Single edits to a nanobody against a helix-turn-helix domain-containing protein

The target is a helix-turn-helix domain-containing protein from Actinomycetota.

Target sequence: MTGELKERVRELRATGQSPKEIARALGVKPSIVAPLVREIAAETVTSAPELVGSWVSAGWSTGLSVAPDRGWTDAAAGEPGTGGLVSVLVARRHGYNRVSICGYLADVYCLGVKVTHGPEIMDERGMRQFRDFFFSDYSGYQEAPIELARQLVYGSEEYASGLGFSSFEDFEQVKGHLGDLEGPSAITFGRDGRPFYVPSPQDDQNKVHRQLRRAVGDDFGYVEIDAEDDA

Starting nanobody, numbered sequentially along the chain: DVQLVESGGGLVQPGGSLRLSCAASGFTLSDNAMGWFRQAPGKEREFIGSISGRSGNTFYAVSEKGRFTISRDNSKNTLYLQMNSLRPEDTAVYYCAALAAEGGRLTIYWGQGTLVTVSS

This is the structural model for those sequences.
Amino acid sequence: MTGELKERVRELRATGQSPKEIARALGVKPSIVAPLVREIAAETVTSAPELVGSWVSAGWSTGLSVAPDRGWTDAAAGEPGTGGLVSVLVARRHGYNRVSICGYLADVYCLGVKVTHGPEIMDERGMRQFRDFFFSDYSGYQEAPIELARQLVYGSEEYASGLGFSSFEDFEQVKGHLGDLEGPSAITFGRDGRPFYVPSPQDDQNKVHRQLRRAVGDDFGYVEIDAEDDA
Amino acid sequence: DVQLVESGGGLVQPGGSLRLSCAASGFTLSDNAMGWFRQAPGKEREFIGSISGRSGNTFYAVSEKGRFTISRDNSKNTLYLQMNSLRPEDTAVYYCAALAAEGGRLTIYWGQGTLVTVSS
């Protein structure tokens, strides 16, 4: 029954209709259609699509130890980092002049995947414009081998799991764009091999501190909360 | 309820200047990346530049270097685009956008747009 509705949604989506238009055509609430559109986009990407490209934020390697034989470069190596935040964008083919994109924000020092974006379908020009915006909080970004993207995202998630932090709940919907991680770990996570916590507005900082103490005692670093940012 | 409302568009002579504003409500500018885009008649939407949430650093598309400046006023929760040395090809609807992380998802919010016409 849900499979039949999903196939009806797939047919209508293929004609270019929005979730709202699909809901109207099928006589159901948009809240029922939106998750199905998301599932369909994820399945389409996972089953076949070739990689169009993958990109990582400049400064991704700051504080990390990376196996030297991989030859991965960082355009901002040696610059002050973004507190262990690394963004990854992956684009896969979705027809002529169409791509499906997923984005991942990872804390490579501590918390793993914090935020995801997509899957989202756009044309190739729209993707390049979105990519510039997606990385706008960094000094830049660079094209990266898909293996590097996988190591950063999956590796940081495994690191966070080892510290006792839960997986990001929507990660399963978007990990298909990365594909499977193959081969041994090439990156030692944490800041210089040690957990390092940089708070963000969405964190329960006390809960993060308690979990870190449970996992590693006092063997972690952290940034003090700023009293004033712009005043 | 995130809302972005652009203003300050209008008719201006070639060589003139305009300052666009984007008033934000439902989220805080200093926590989120913001950007300006434009769409000329018959063309696709074009990225102009952005300002990062925490650092306040700006990034501009190569085509716009030197003429446009992005700034913000956190006390008014408002993003600005200062446009100088305007040319007829700058005629477009100008949009602001915000990249926000809510509930573990990145979301892009768009304003309704403000029209800029550069004409003698």

All structures and effects on binding described here are computed, not measured.

1. S52E, in CDR2, is predicted to be deleterious relative to the starting sequence. A small hydroxyl side chain gives way to a longer, negatively charged one, but neither version is placed reliably on the target, so contacts cannot explain the difference. The starting nanobody remains the parent sequence.

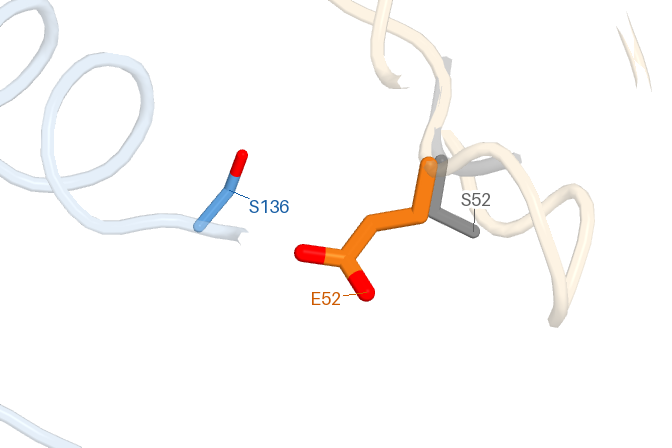
S52E near target S136, with the earlier binder laid onto the new pose, the old side chain in gray, the new one in orange and the target in blue. Throughout, dashed lines are the polar contacts of just the one model drawn; the text counts only contacts that most of the models share.

2. S30K, in CDR1, is predicted to be neutral. The binding mode is uncertain with either serine or the long, positively charged lysine, and the edit is not kept.

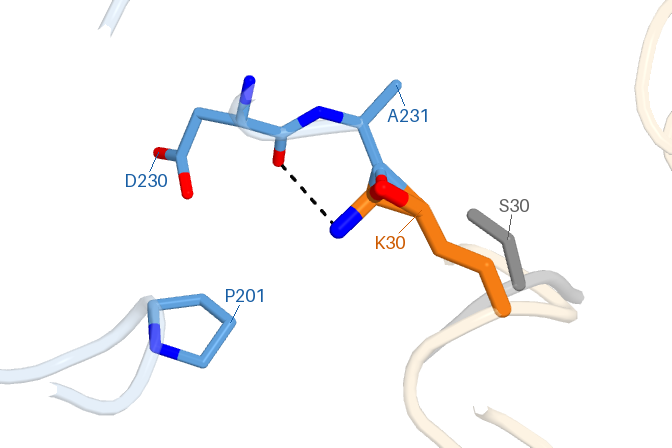
S30K with target residues P201, D230 and A231.

3. A33I, also in CDR1, gives a better predicted binder. The nanobody now adopts a well-defined pose, with its I33 lying against target F133 and D137. The larger, branched hydrocarbon probably covers part of the phenylalanine ring that alanine cannot reach. This design becomes the parent sequence.

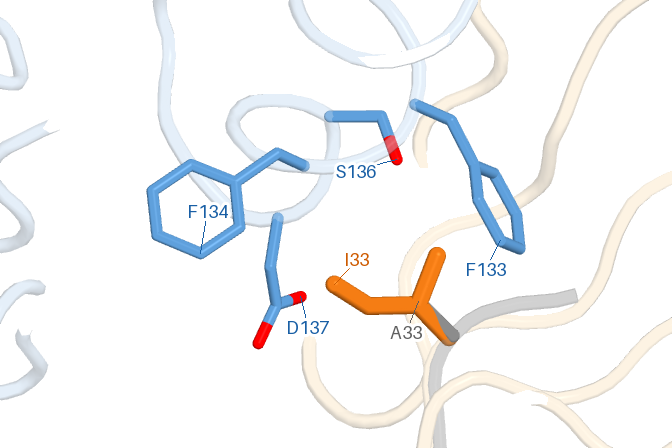
A33I with target residues F133, F134, S136 and D137.

4. G104I, in CDR3, scores below the parent sequence. Binder G104 makes a main-chain hydrogen bond to the backbone of T116, in a target strand, whereas the isoleucine design has no dependable placement. A branched side chain may crowd this close approach or restrict the loop's shape. Glycine stays.

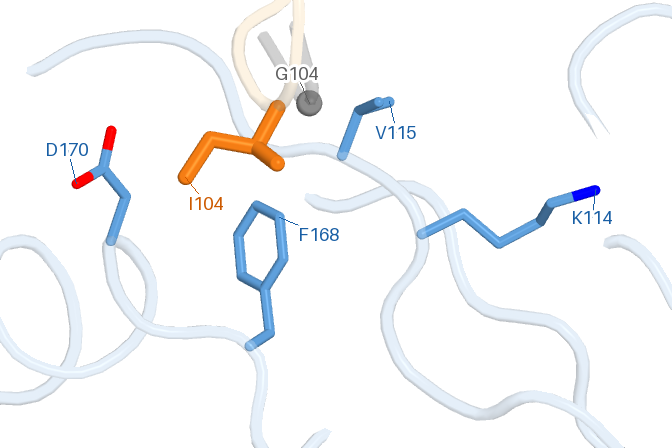
G104I with target residues K114, V115, F168 and D170.

5. With L106F, in CDR3, predicted affinity rises. The leucine rests against target V115 and H117; phenylalanine keeps those contacts and also reaches target L105 and F134. The backbone hydrogen bond with target T116 persists, although the one to H117 is lost, and binder A101 now meets target V115. The ring plausibly fills this largely hydrophobic patch more completely. The parent sequence now carries A33I+L106F.

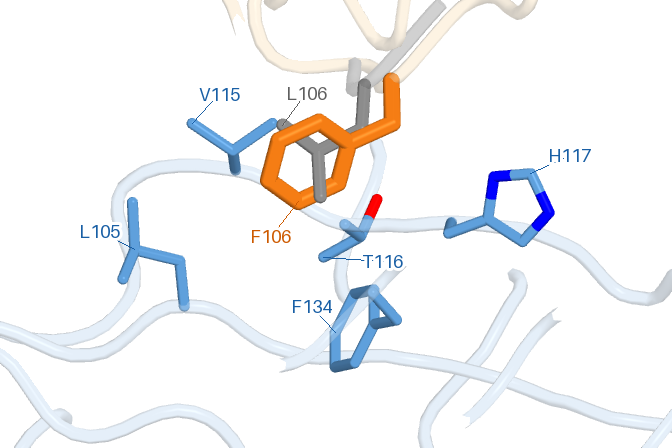
L106F with target residues L105, V115, T116, H117 and F134.

6. L99Q, in CDR3, is computed to be strongly unfavorable. Binder L99 sits against the helical target residues F133 and F134, and with glutamine the complex is no longer modelled with confidence. A polar amide is probably a poor partner for these rings, which offer little to replace its hydrogen bonds with water. Leucine is retained.

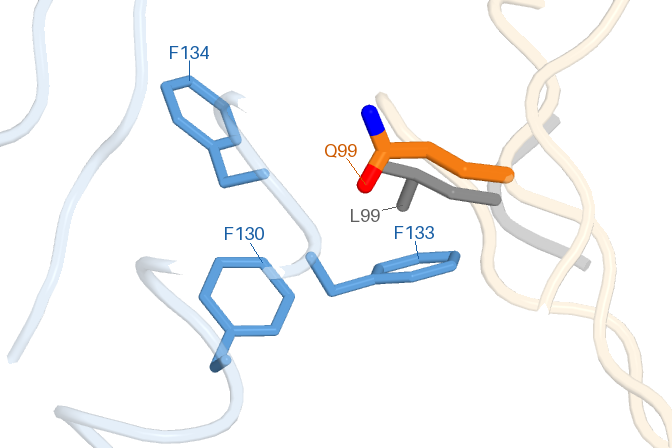
L99Q with target residues F130, F133 and F134.

7. F106N makes a far poorer predicted binder and is discarded. The phenylalanine touches target L105, V115, H117 and F134 while its backbone pairs with T116; the asparagine design has no settled pose. Losing the ring and bringing an amide into a mostly nonpolar site may both contribute.

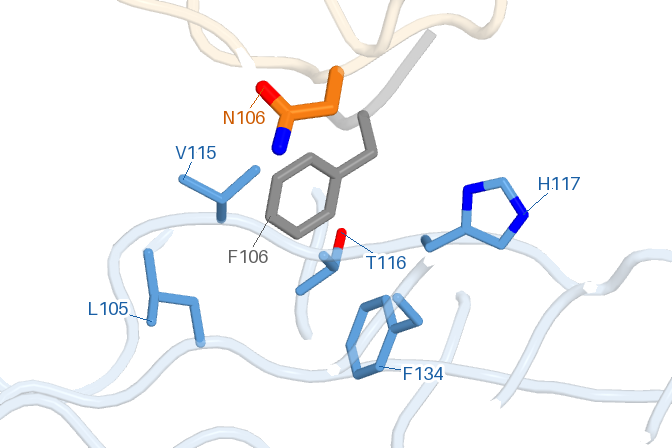
F106N laid onto the parent's pose, with target residues L105, V115, T116, H117 and F134.

8. Predicted affinity falls sharply with G35D, in CDR1. The glycine only grazes target F133, and the aspartate design cannot be positioned reliably. Such light contact need not mean spare room: aspartate would likely force both bulk and a poorly solvated charge next to the ring. The parent sequence is unchanged.

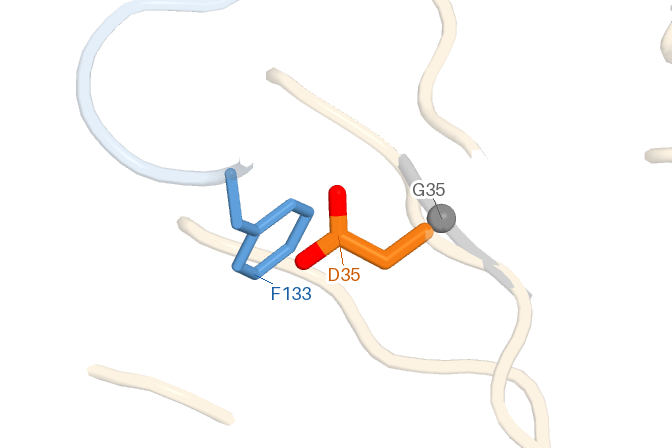
G35D laid onto the parent's pose, with target residue F133.

9. G104A is computed to be unfavorable. Alanine preserves the backbone hydrogen bond with target T116 and adds contact with target F168 and D170. In the binder framework, E46 gains a salt bridge to target R125, while R45 loses its backbone hydrogen bond to target Q129. The gains may be outweighed by that loss or by strain in the loop, though the contacts do not settle this. The edit is dropped.

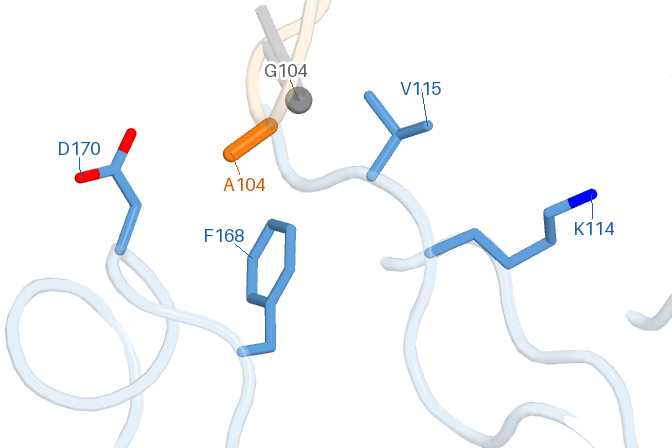
G104A with target residues K114, V115, F168 and D170.

10. S52D is predicted to be highly deleterious. In the parent sequence, S52 lies against target D137 and hydrogen bonds to it; with aspartate, no clear binding mode emerges. Replacing a hydrogen-bond donor with a carboxylate probably repels D137, which could also account for the earlier S52E result. Serine stays.

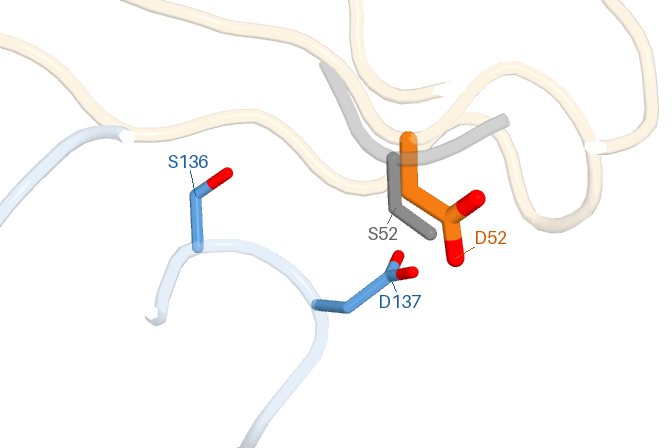
S52D with target residues S136 and D137.

11. G104F is a poorer predicted binder than the parent sequence and is set aside. The backbone bond to target T116 survives, and the ring reaches target F168. As with alanine, binder E46 gains a salt bridge to target R125 and binder R45 loses its bond to target Q129. Small, branched and aromatic replacements all fare worse, suggesting that the loop depends on glycine's backbone freedom.

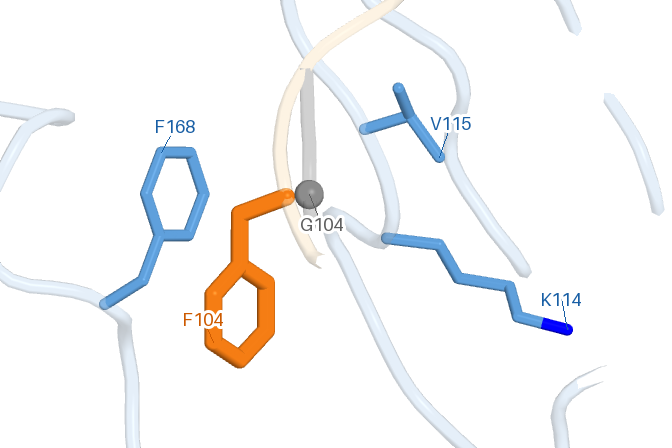
G104F with target residues K114, V115 and F168.

12. A101F, in CDR3, scores far below the parent sequence. The alanine is in contact with target V115, whereas the phenylalanine design lacks a trustworthy pose. Both side chains are nonpolar, so the likely difficulty is size, with a ring failing to fit where a methyl group does. Alanine is kept.

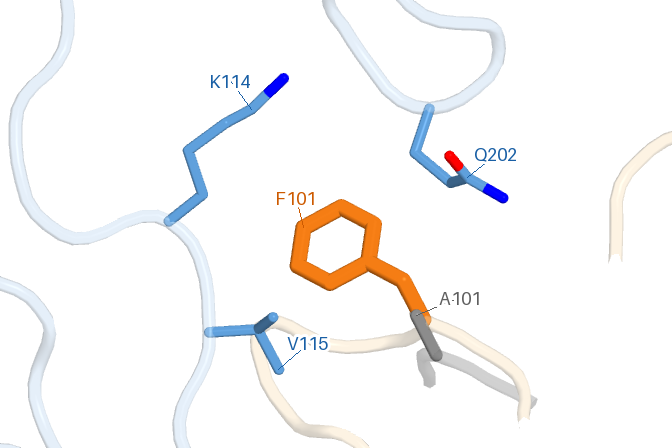
A101F with target residues K114, V115 and Q202.

13. F106T leaves predicted affinity essentially unchanged. Threonine keeps the contact with target V115 and the backbone bond to T116 but gives up packing against target L105, H117 and F134, and binder A101 loses touch with V115. In exchange, both its backbone and its side chain hydrogen bond to target H117, which may offset the lost packing. Asparagine's much poorer showing suggests that threonine's shape and hydroxyl placement matter more than polarity alone. The parent sequence retains F106.

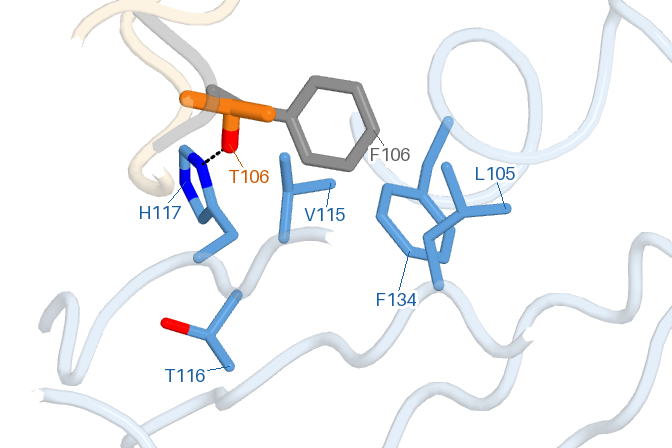
F106T with target residues L105, V115, T116, H117 and F134.

14. G53S, in CDR2, is predicted to be strongly beneficial. Glycine only brushes target D137, whereas serine hydrogen bonds to it through both backbone and side chain. Binder I33 also gains contact with target S136, and binder R45 adds a backbone hydrogen bond to target R125. Together with binder S52, the new serine probably anchors CDR2 by supplying donors to the D137 carboxylate. The edit joins the parent sequence.

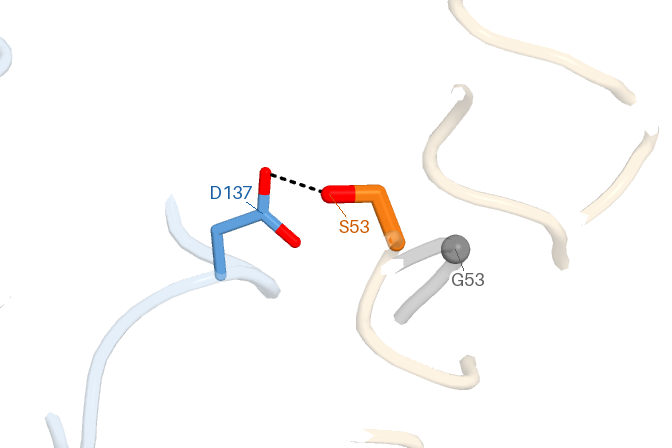
G53S with target residue D137.

15. L99Q, now made in the parent sequence carrying G53S, is again computed to be strongly unfavorable. Leucine still lies against target F133 and F134, and glutamine again leaves the pose uncertain. The added hydrogen bonding in CDR2 apparently cannot stand in for this hydrophobic contact, and the edit is not kept.

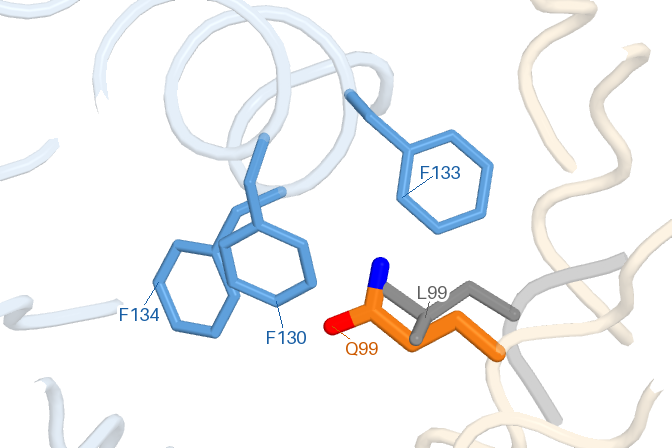
L99Q in the G53S background, with target residues F130, F133 and F134.

The best design carries A33I+L106F+G53S. It is a far better predicted binder than the starting nanobody, and its interface is modelled with confidence.

Final sequence: DVQLVESGGGLVQPGGSLRLSCAASGFTLSDNIMGWFRQAPGKEREFIGSISSRSGNTFYAVSEKGRFTISRDNSKNTLYLQMNSLRPEDTAVYYCAALAAEGGRFTIYWGQGTLVTVSS

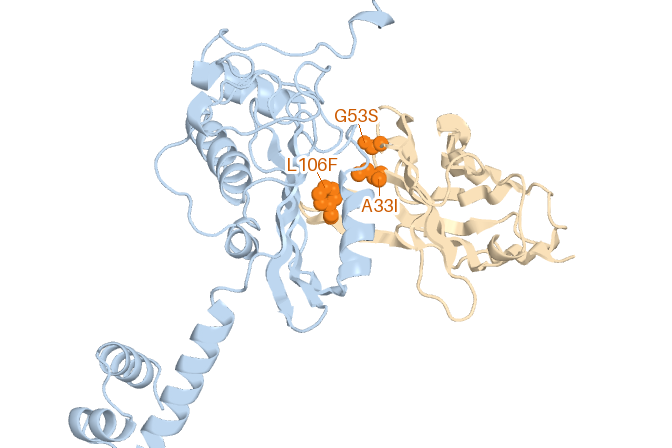
The whole final complex, with the target in pale blue, the binder in pale orange and the side chains of A33I+L106F+G53S as orange spheres.

The predictions favor a binder that covers the target's helical F130, F133 and F134 with nonpolar side chains. Binder I33 and L99 have the most direct support, while binder F37, F47 and I108 contact the same patch but are untested. Beside it, target D137 is best met by small, uncharged hydrogen-bond donors, here the serines at binder positions 52 and 53.

Along the target strand from V115 to H117, the favored CDR3 pairs its backbone with T116, keeping glycine at position 104 and a small side chain at 101. Binder position 106 can take either phenylalanine, which packs broadly, or threonine, which hydrogen bonds to target H117. The changes to avoid in the binder, according to these predictions, are acidic residues at 35 or 52, glutamine at 99, asparagine at 106, a bulky ring at 101, and replacement of G104, even by a residue that makes new contacts.